# A helical minibinder against a bacterial ACT domain-containing protein

The site posed a problem of mixed chemistry. On this bacterial ACT domain-containing protein, strands and their flanking loops placed nonpolar side chains close to hydroxyl groups and charges of both signs, and a 69-residue binder had to accommodate them all. Every structure and binding outcome here was a prediction from modelling, not a measurement.

Target sequence: MNHFAIVTAFGQDRPGIVAALAEGLFQLGCNIEDTSSVQLRGEFTMMLLVRLPKGMAADQLADRLPPHISSLDLTVLCREVPAQAATRTAASDTPTYMLSVYGADHPGIVAKVARAVSDHHGNITVMNTRVIGSAVKPVYVMVLEIKLMDGASPEPLKQALDRLKPDLGVDLTFRKIESANL

Starting binder sequence: EDELEELLKEVAENDELAEIVAEIIDYIMKNGDDDDDDIEEIIAEVLKFFLPIFKNRRERSRFIRAIRQ

Here is the predicted structure of the unmutated complex.
């Protein structure tokens, strides 16, 4: 029986985190199936999908992995996931969109956009923001990767986003994009 | 820089992302000052903003395909 777990590691970014995590998982007999990592302002976060060796549960991995990475001062969490979720190609089964929002910066842009996306079956999988341009004419840019869940049509979400444009004083673009697994 | 040139190539190879990037640049140019130095800086800022987005999508896609082989 194949058992899978998500390993989540986070802490202050420093050289060697990925190597130590990968080496520790290898030494414990795990196979790394998928990864995602983010570095933000000196902090590191990584999620790893691992296949557990026979007879190991996720809570045993949670106990056995920290000694392999103790010098890195990381917090590590392990959560067992169903085999079908571990092997599912979410990008090929779930339509993916990119939403770009740009204009003058206001409080509440993120909250209002995220609520509209959530209310219309969208799951935000990536969000990046930046203020671009001179201090005299700054332009706020937010880009979201959205997976549209439950077989929902994109049109109600597009209409909700269009209604937000005058409320927020922003322009936006909502476009289907190719799945990350193509 | 070399990373920026690689990202320009990646944007050029993905029509959907290229169109999004172009729309953002067009918006910023229409709402900003017209200056040749400003234009190049704005383009660089937009491309650097997309850097983590492109890298994360490309690495995830290649990793998933490798697992499935």
């Amino acid at each position: 029986m194949n058992h899978f777990a998500i390993v989540t590691a986070f802490g202050q970014d420093r050289p060697g985190i990925v190597a130590a995590l990968a080496e520790g998982l290898f030494q414990l007999g795990c196979n790394i199936e998928d990864t995602s990592s983010v570095q933000l302002r000196g902090e590191f976060t990584m999620m790893l999908l691992v296949r557990l060796p026979k007879g190991m549960a996720a809570d045993q991995l949670a106990d056995r992995l920290p000694p392999h990475i103790s010098s890195l001062d990381l917090t590590v969490l392990c959560r067992e996931v169903p085999a079908q979720a571990a092997t599912r190609t979410a990008a090929s089964d779930t339509p993916t969109y990119m939403l770009s929002v740009y204009g003058a910066d206001h409080p509440g842009i993120v909250a209002k956009v995220a609520r509209a996306v959530s209310d219309h079956h969208g799951n935000i999988t990536v969000m990046n923001t930046r203020v671009i341009g001179s201090a005299v004419k700054p332009v706020y840019v937010m880009v979201l990767e959205i997976k549209l869940m439950d077989g929902a049509s994109p049109e109600p979400l597009k209409q909700a986003l269009d209604r937000l444009k005058p409320d927020l004083g922003v322009d936006l673009t909502f476009r289907k994009i190719e799945s990350a697994n193509l | 820089e070399d990373e920026l040139e690689e990202l320009l190539k990646e944007v050029a190879e993905n029509d959907e992302l290229a169109e999004i990037v172009a729309e953002i640049i067009d918006y910023i140019m229409k709402n900003g000052d017209d200056d040749d130095d400003d234009i190049e800086e704005i383009i660089a800022e937009v491309l650097k903003f997309f850097l983590p987005i492109f890298k994360n999508r490309r690495e995830r896609s290649r990793f998933i395909r490798a697992i499935r082989q």

Each variant was built from the best design so far, called the reference, and compared with it.

## The strands and their charged rim

The first mutation was Ile24 to Thr, in binder helix 2. The starting design could not be placed reliably on the target, so Ile24 had no assignable contacts. The binder carrying Thr24 was predicted to outperform it and became the reference. Thr24 hydrogen-bonded to target Tyr102 and packed against both that ring and Val141. A small side chain offering a methyl and a hydroxyl probably suited this partly polar patch.

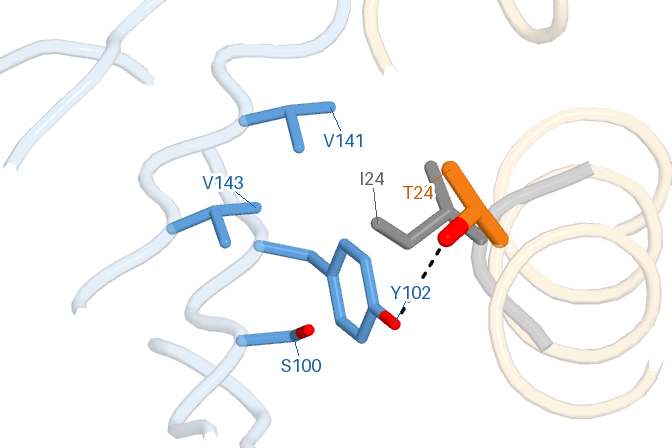
Ile24 to Thr near target Ser100, Tyr102, Val141 and Val143, with the old side chain gray, the new one orange and target residues blue. The close-ups each come from a single predicted structure, whose polar contacts are dashed; some don't hold up in repeat predictions, and the text doesn't count them.

Arg65, in binder helix 3, rested against target Leu182 and was changed to Lys. The mutation was expected to leave the complex about as strong, and was not kept. Lys65 only grazed target Asn181, suggesting that the leucine contact had contributed little.

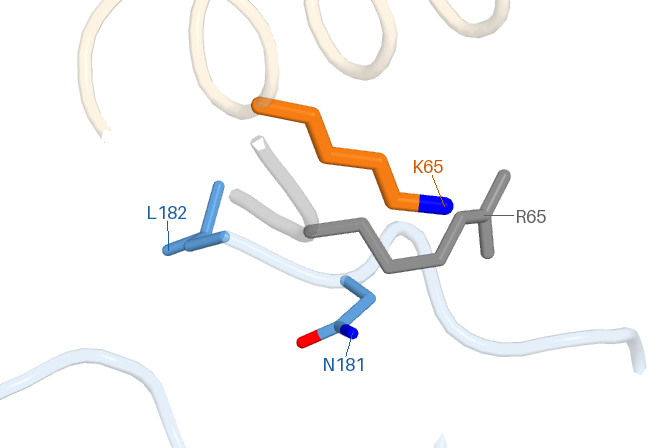
Arg65 to Lys beside target Asn181 and Leu182.

Glu19 to Ser altered a helix 2 residue that packed against target Arg175 and formed a salt bridge with it. The complex was predicted to be about as tight as the reference, which stayed. Ser19 hydrogen-bonded to the same arginine, while binder Arg60 lost its salt bridge to target Glu145. Neither charge pair appeared essential.

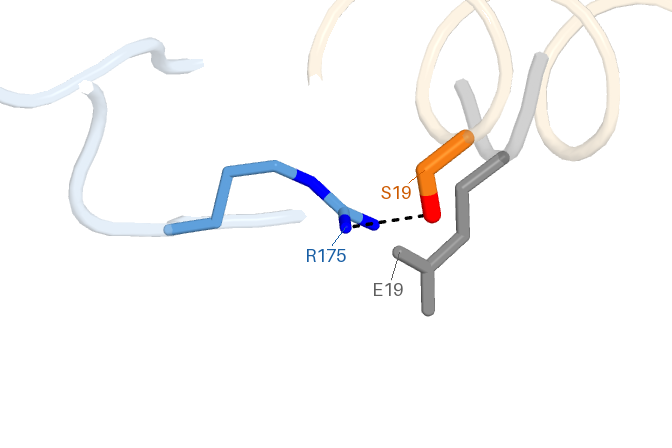
Glu19 to Ser beside target Arg175.

Phe63, in binder helix 3, made only glancing contact with target Asp34 and was changed to Lys. This binder was predicted to bind better and became the reference. Lys63 also just brushed Asp34, so direct contacts did not explain the gain. An amine may have suited the acidic neighborhood better than a ring, and an unfavorable approach of binder Glu16 to target Glu178 also disappeared.

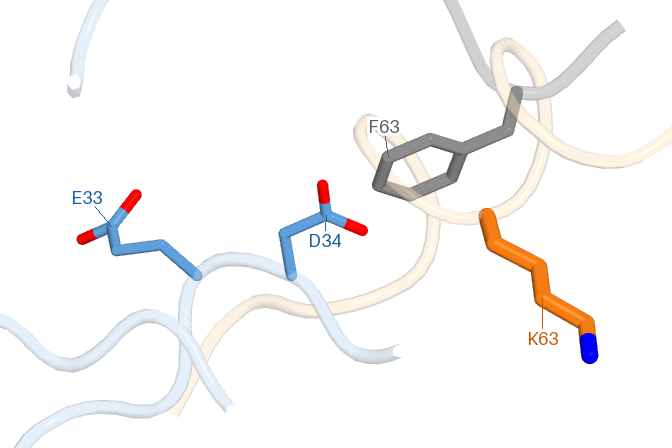
Phe63 to Lys near target Glu33 and Asp34.

Glu23 to Asn was paired with Gln69 to Glu. In helix 2, Glu23 had formed a salt bridge with target Arg175, while the terminal Gln69 had skimmed target Asn31 and Ile32. The pair was expected to leave binding essentially unchanged and was set aside. Asn23 hydrogen-bonded to target Thr173, perhaps offsetting the lost bridge, and Glu69 found no lasting partner.

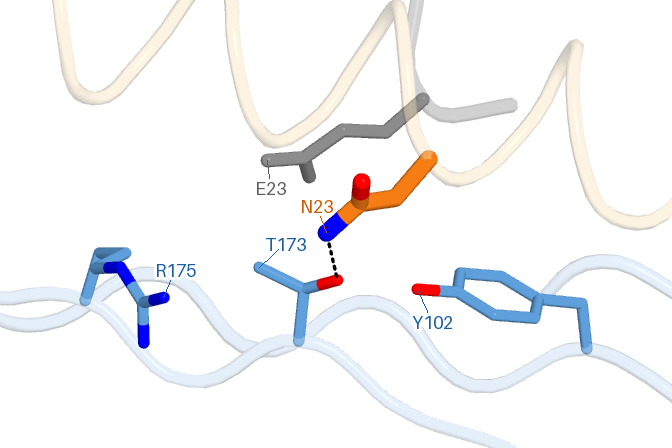
Glu23 to Asn near target Tyr102, Thr173 and Arg175.

## Around target Tyr102

The next variant combined Thr24 to Trp with Lys63 to Arg. In the reference, Thr24 packed on target Val141 and Lys63 lay at the fringe of target Asp34. The complex was predicted to be far weaker, and both mutations were discarded. The binder no longer had a reliable placement. An indole too bulky for the space against the strands seemed a likelier cause than the conservative charge swap, although neither was tested alone.

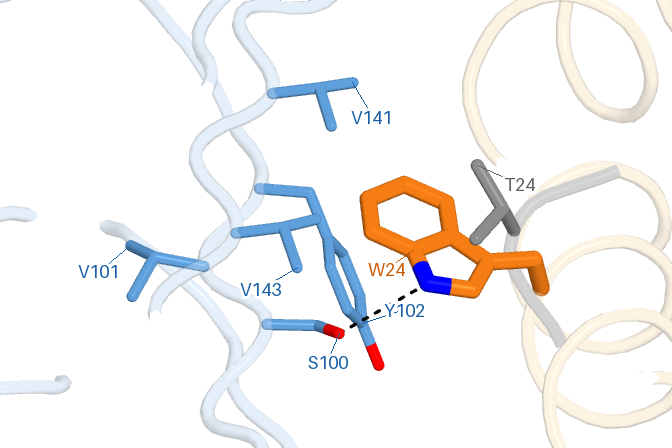
Thr24 to Trp near target Ser100, Tyr102, Val141 and Val143.

Glu23 to Met came with Asp33 to Ser, replacing the salt-bridge partner of target Arg175 and a binder loop residue that leaned on target Val136. This binder was predicted to underperform the reference and was dropped. Met23 packed against target Tyr102, Asp171, Leu172 and Thr173, while Ser33 merely grazed target Lys137. The binder shifted, separating its Ile28 from target Ile132 and bringing its Asp26 near the like-charged target Asp171. That rearrangement may have cost more than the new packing supplied.

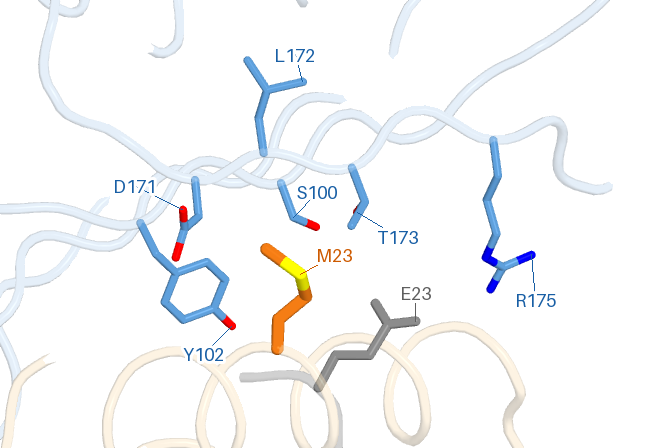
Glu23 to Met among target Tyr102, Asp171, Leu172, Thr173 and Arg175.

Tyr27, in binder helix 2, covered target Tyr102, Gly103, Val139 and Asp171 and was changed to Trp. The mutation was expected to make little difference to binding, so Tyr stayed. Trp27 kept those contacts and added a hydrogen bond to Asp171. Either aromatic ring apparently covered this patch adequately.

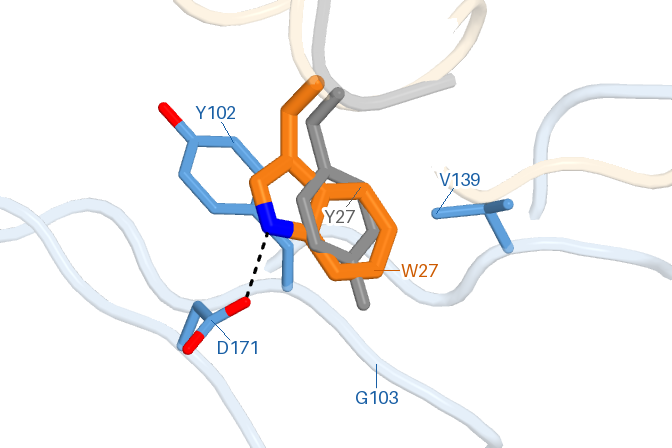
Tyr27 to Trp against target Tyr102, Gly103, Val139 and Asp171.

## Beside target Arg175

Ile20 to Ser was combined with Glu45 to Leu. In helix 2, Ile20 had packed on target Met98 and Arg175; in helix 3, Glu45 had packed on target Ile132 and hydrogen-bonded to the Gly133 backbone. The complex was predicted to be less tight, and the reference stood. Ser20 hydrogen-bonded to Arg175 but left Met98, while Leu45 kept the packing without the backbone bond. Either loss could have been responsible.

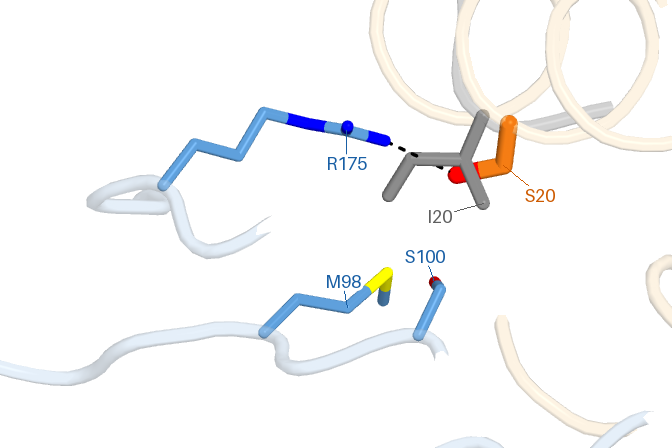
Ile20 to Ser near target Met98, Ser100 and Arg175.

Glu19 to Lys reversed the charge of a binder residue still paired with target Arg175. This binder was predicted to match the reference and was not adopted. Lys19 made no persistent target contact, again suggesting that the salt bridge was dispensable.

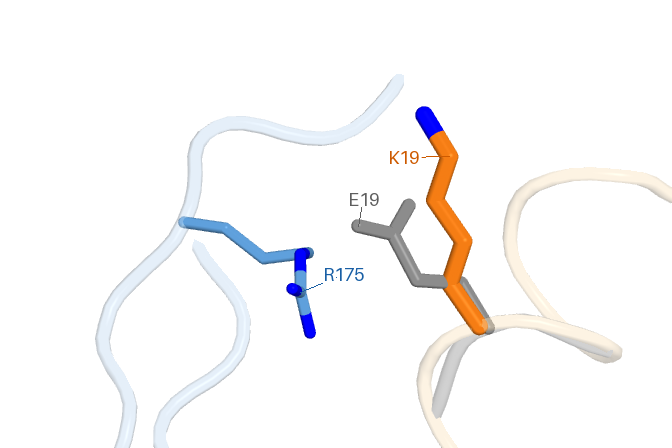
Glu19 to Lys near target Arg175.

## Helix 3 and the target's C-terminal segment

Binder Ile64, which had no stable contact with the target, was changed to Leu. The mutation was expected to leave the complex much as it was, and Ile was retained. Leu64 just reached target Ser92, and binder Ile67 settled on target Thr89. These peripheral contacts seemingly added little.

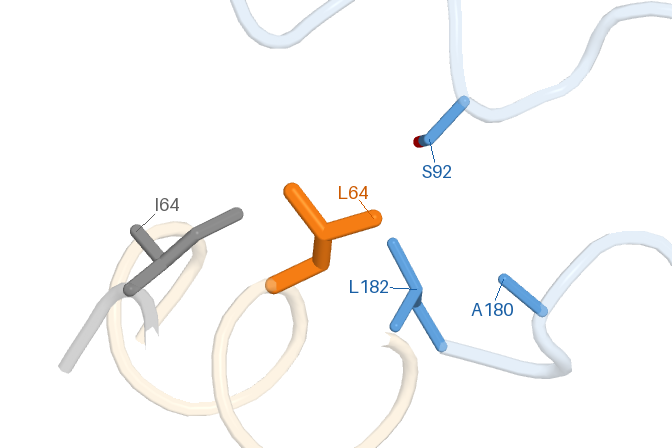
Ile64 to Leu near target Ser92, Ala180 and Leu182, with the old binder laid onto the new pose.

Asp33 to Glu was paired with Ser61 to Arg. Binder Asp33 had packed on target Val136, and Ser61 had lightly touched target Ala180 and Leu182. The complex was predicted to be about as tight, leaving the reference in place. Glu33 kept the valine contact and Arg61 only skimmed target Ser179, so the added length apparently found nothing useful.

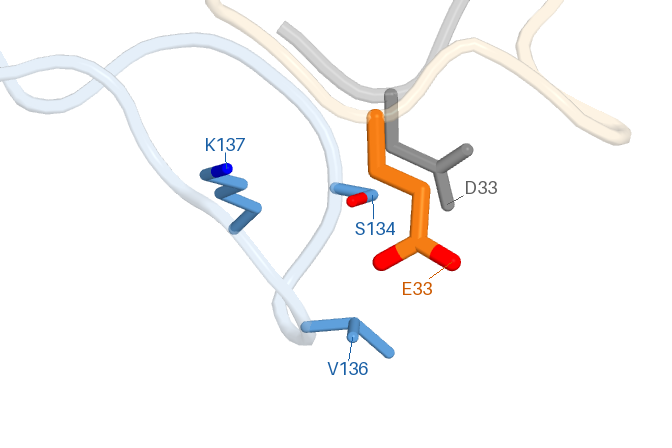
Asp33 to Glu near target Ser134, Val136 and Lys137.

Binder Arg57 was changed to Lys. The arginine had packed on target Glu145, Ile177 and Ala180, with a salt bridge to Glu145 and a hydrogen bond to the Glu178 backbone. This binder was predicted to bind less well, so Arg stayed. Lys57 kept Ile177 and the backbone bond but lost Glu145 and Ala180. Charge alone seemed insufficient: the longer, broader guanidinium side chain could probably engage both polar partners at once.

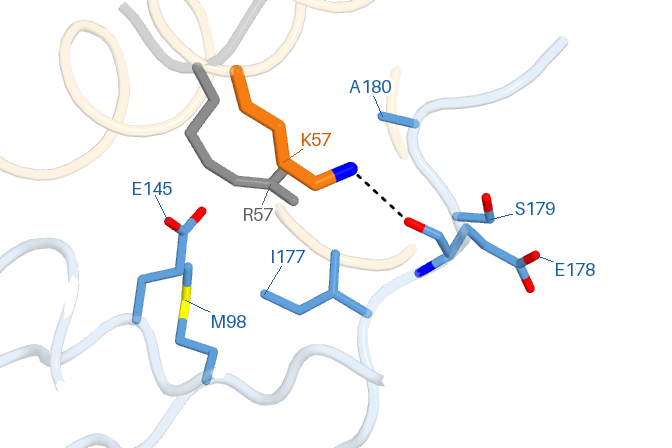
Arg57 to Lys among target Met98, Glu145, Ile177, Glu178 and Ala180.

## Target Met98, Thr173 and the interface edge

Ile20 to Phe came with Phe54 to Met. Both original binder residues packed on target Met98, and Ile20 also met Arg175. The pair was expected to strengthen the complex and was carried forward. The binder shifted, with Phe20 spanning target Met98, Thr173 and Arg175, binder Leu17 reaching Met98, and Met54 making no sustained contact. A ring on helix 2 may have covered this surface better than one on helix 3, but the mutations were not separated.

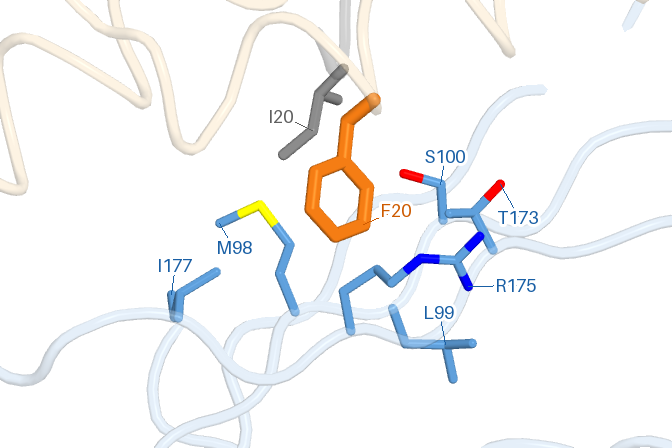
Ile20 to Phe near target Met98, Thr173, Arg175 and Ile177.

Glu19 to Pro was combined with Glu23 to Asp. Binder Glu19 still packed against target Arg175 and formed its salt bridge, whereas Glu23 now only brushed target Tyr102 and Thr173. The complex was predicted to be tighter, and this variant became the reference. Pro19 packed on Arg175, Asp23 packed on and hydrogen-bonded to Thr173, and binder Ile64 reached target Asn181. The shorter acid may have fitted the shifted pose, and proline may have stiffened the start of helix 2; their shares remained unknown.

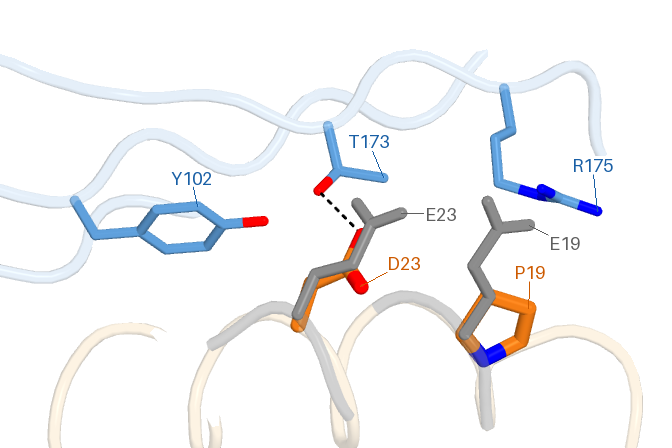
Glu23 to Asp and Glu19 to Pro near target Tyr102, Thr173 and Arg175.

Arg65 to Lys was tried on this reference, in which the arginine had no regular target partner. The binder was predicted to perform about equally, and Arg was retained. Lys65 likewise stayed clear of the target, consistent with a position outside the interface.

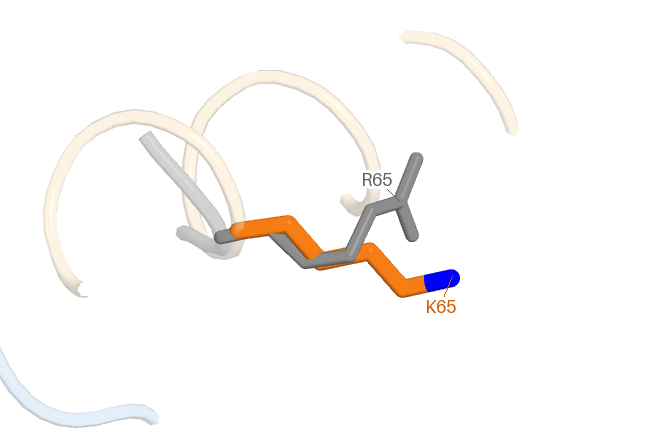
Arg65 to Lys, with no target residue close enough to be drawn.

## What the target wanted

The best design carried Pro19, Phe20, Asp23, Thr24, Met54 and Lys63. It had a confidently modelled interface and was predicted to bind far better than the start.

Final binder sequence: EDELEELLKEVAENDELAPFVADTIDYIMKNGDDDDDDIEEIIAEVLKFFLPIMKNRRERSRKIRAIRQ

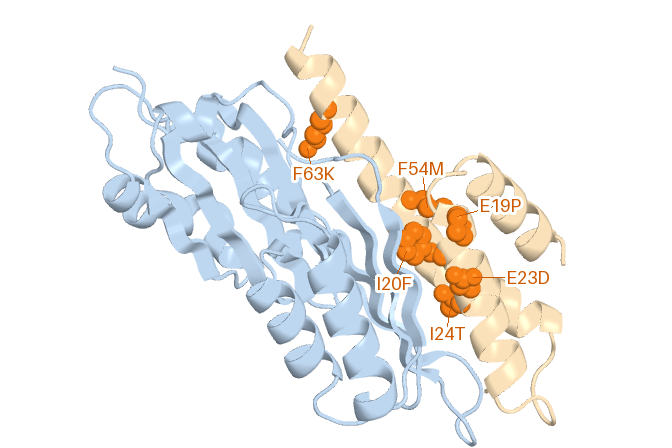
The whole final complex, with the target pale blue, the binder pale orange and the side chains that differ from the start as orange spheres.

On binder helix 2, the predictions favored a small, partly polar residue at 24 against target Val141 and an aromatic at 27 over target Tyr102. As parts of paired changes, they also favored Phe20 across target Met98 and Arg175, and Asp23 at target Thr173 alongside Pro19.

On helix 3, they favored Arg57 between target Glu145 and the Glu178 backbone, and Lys63, which finally formed a salt bridge with target Asp34. Binder Glu45 hydrogen-bonded to the target Gly133 backbone. Binder Ile28, Val46, Phe49, Phe50 and Ile53 supplied nonpolar packing along the target strands bearing Ile132 and Val143, although these residues were never varied.

The predictions argued against shortening Arg57 to Lys and, less certainly because the mutations were paired, against Trp24, Met23 with Ser33, and Ser20 with Leu45. They gave little reason to preserve a salt bridge at binder position 19 or to tune the edge positions 61, 64 and 65.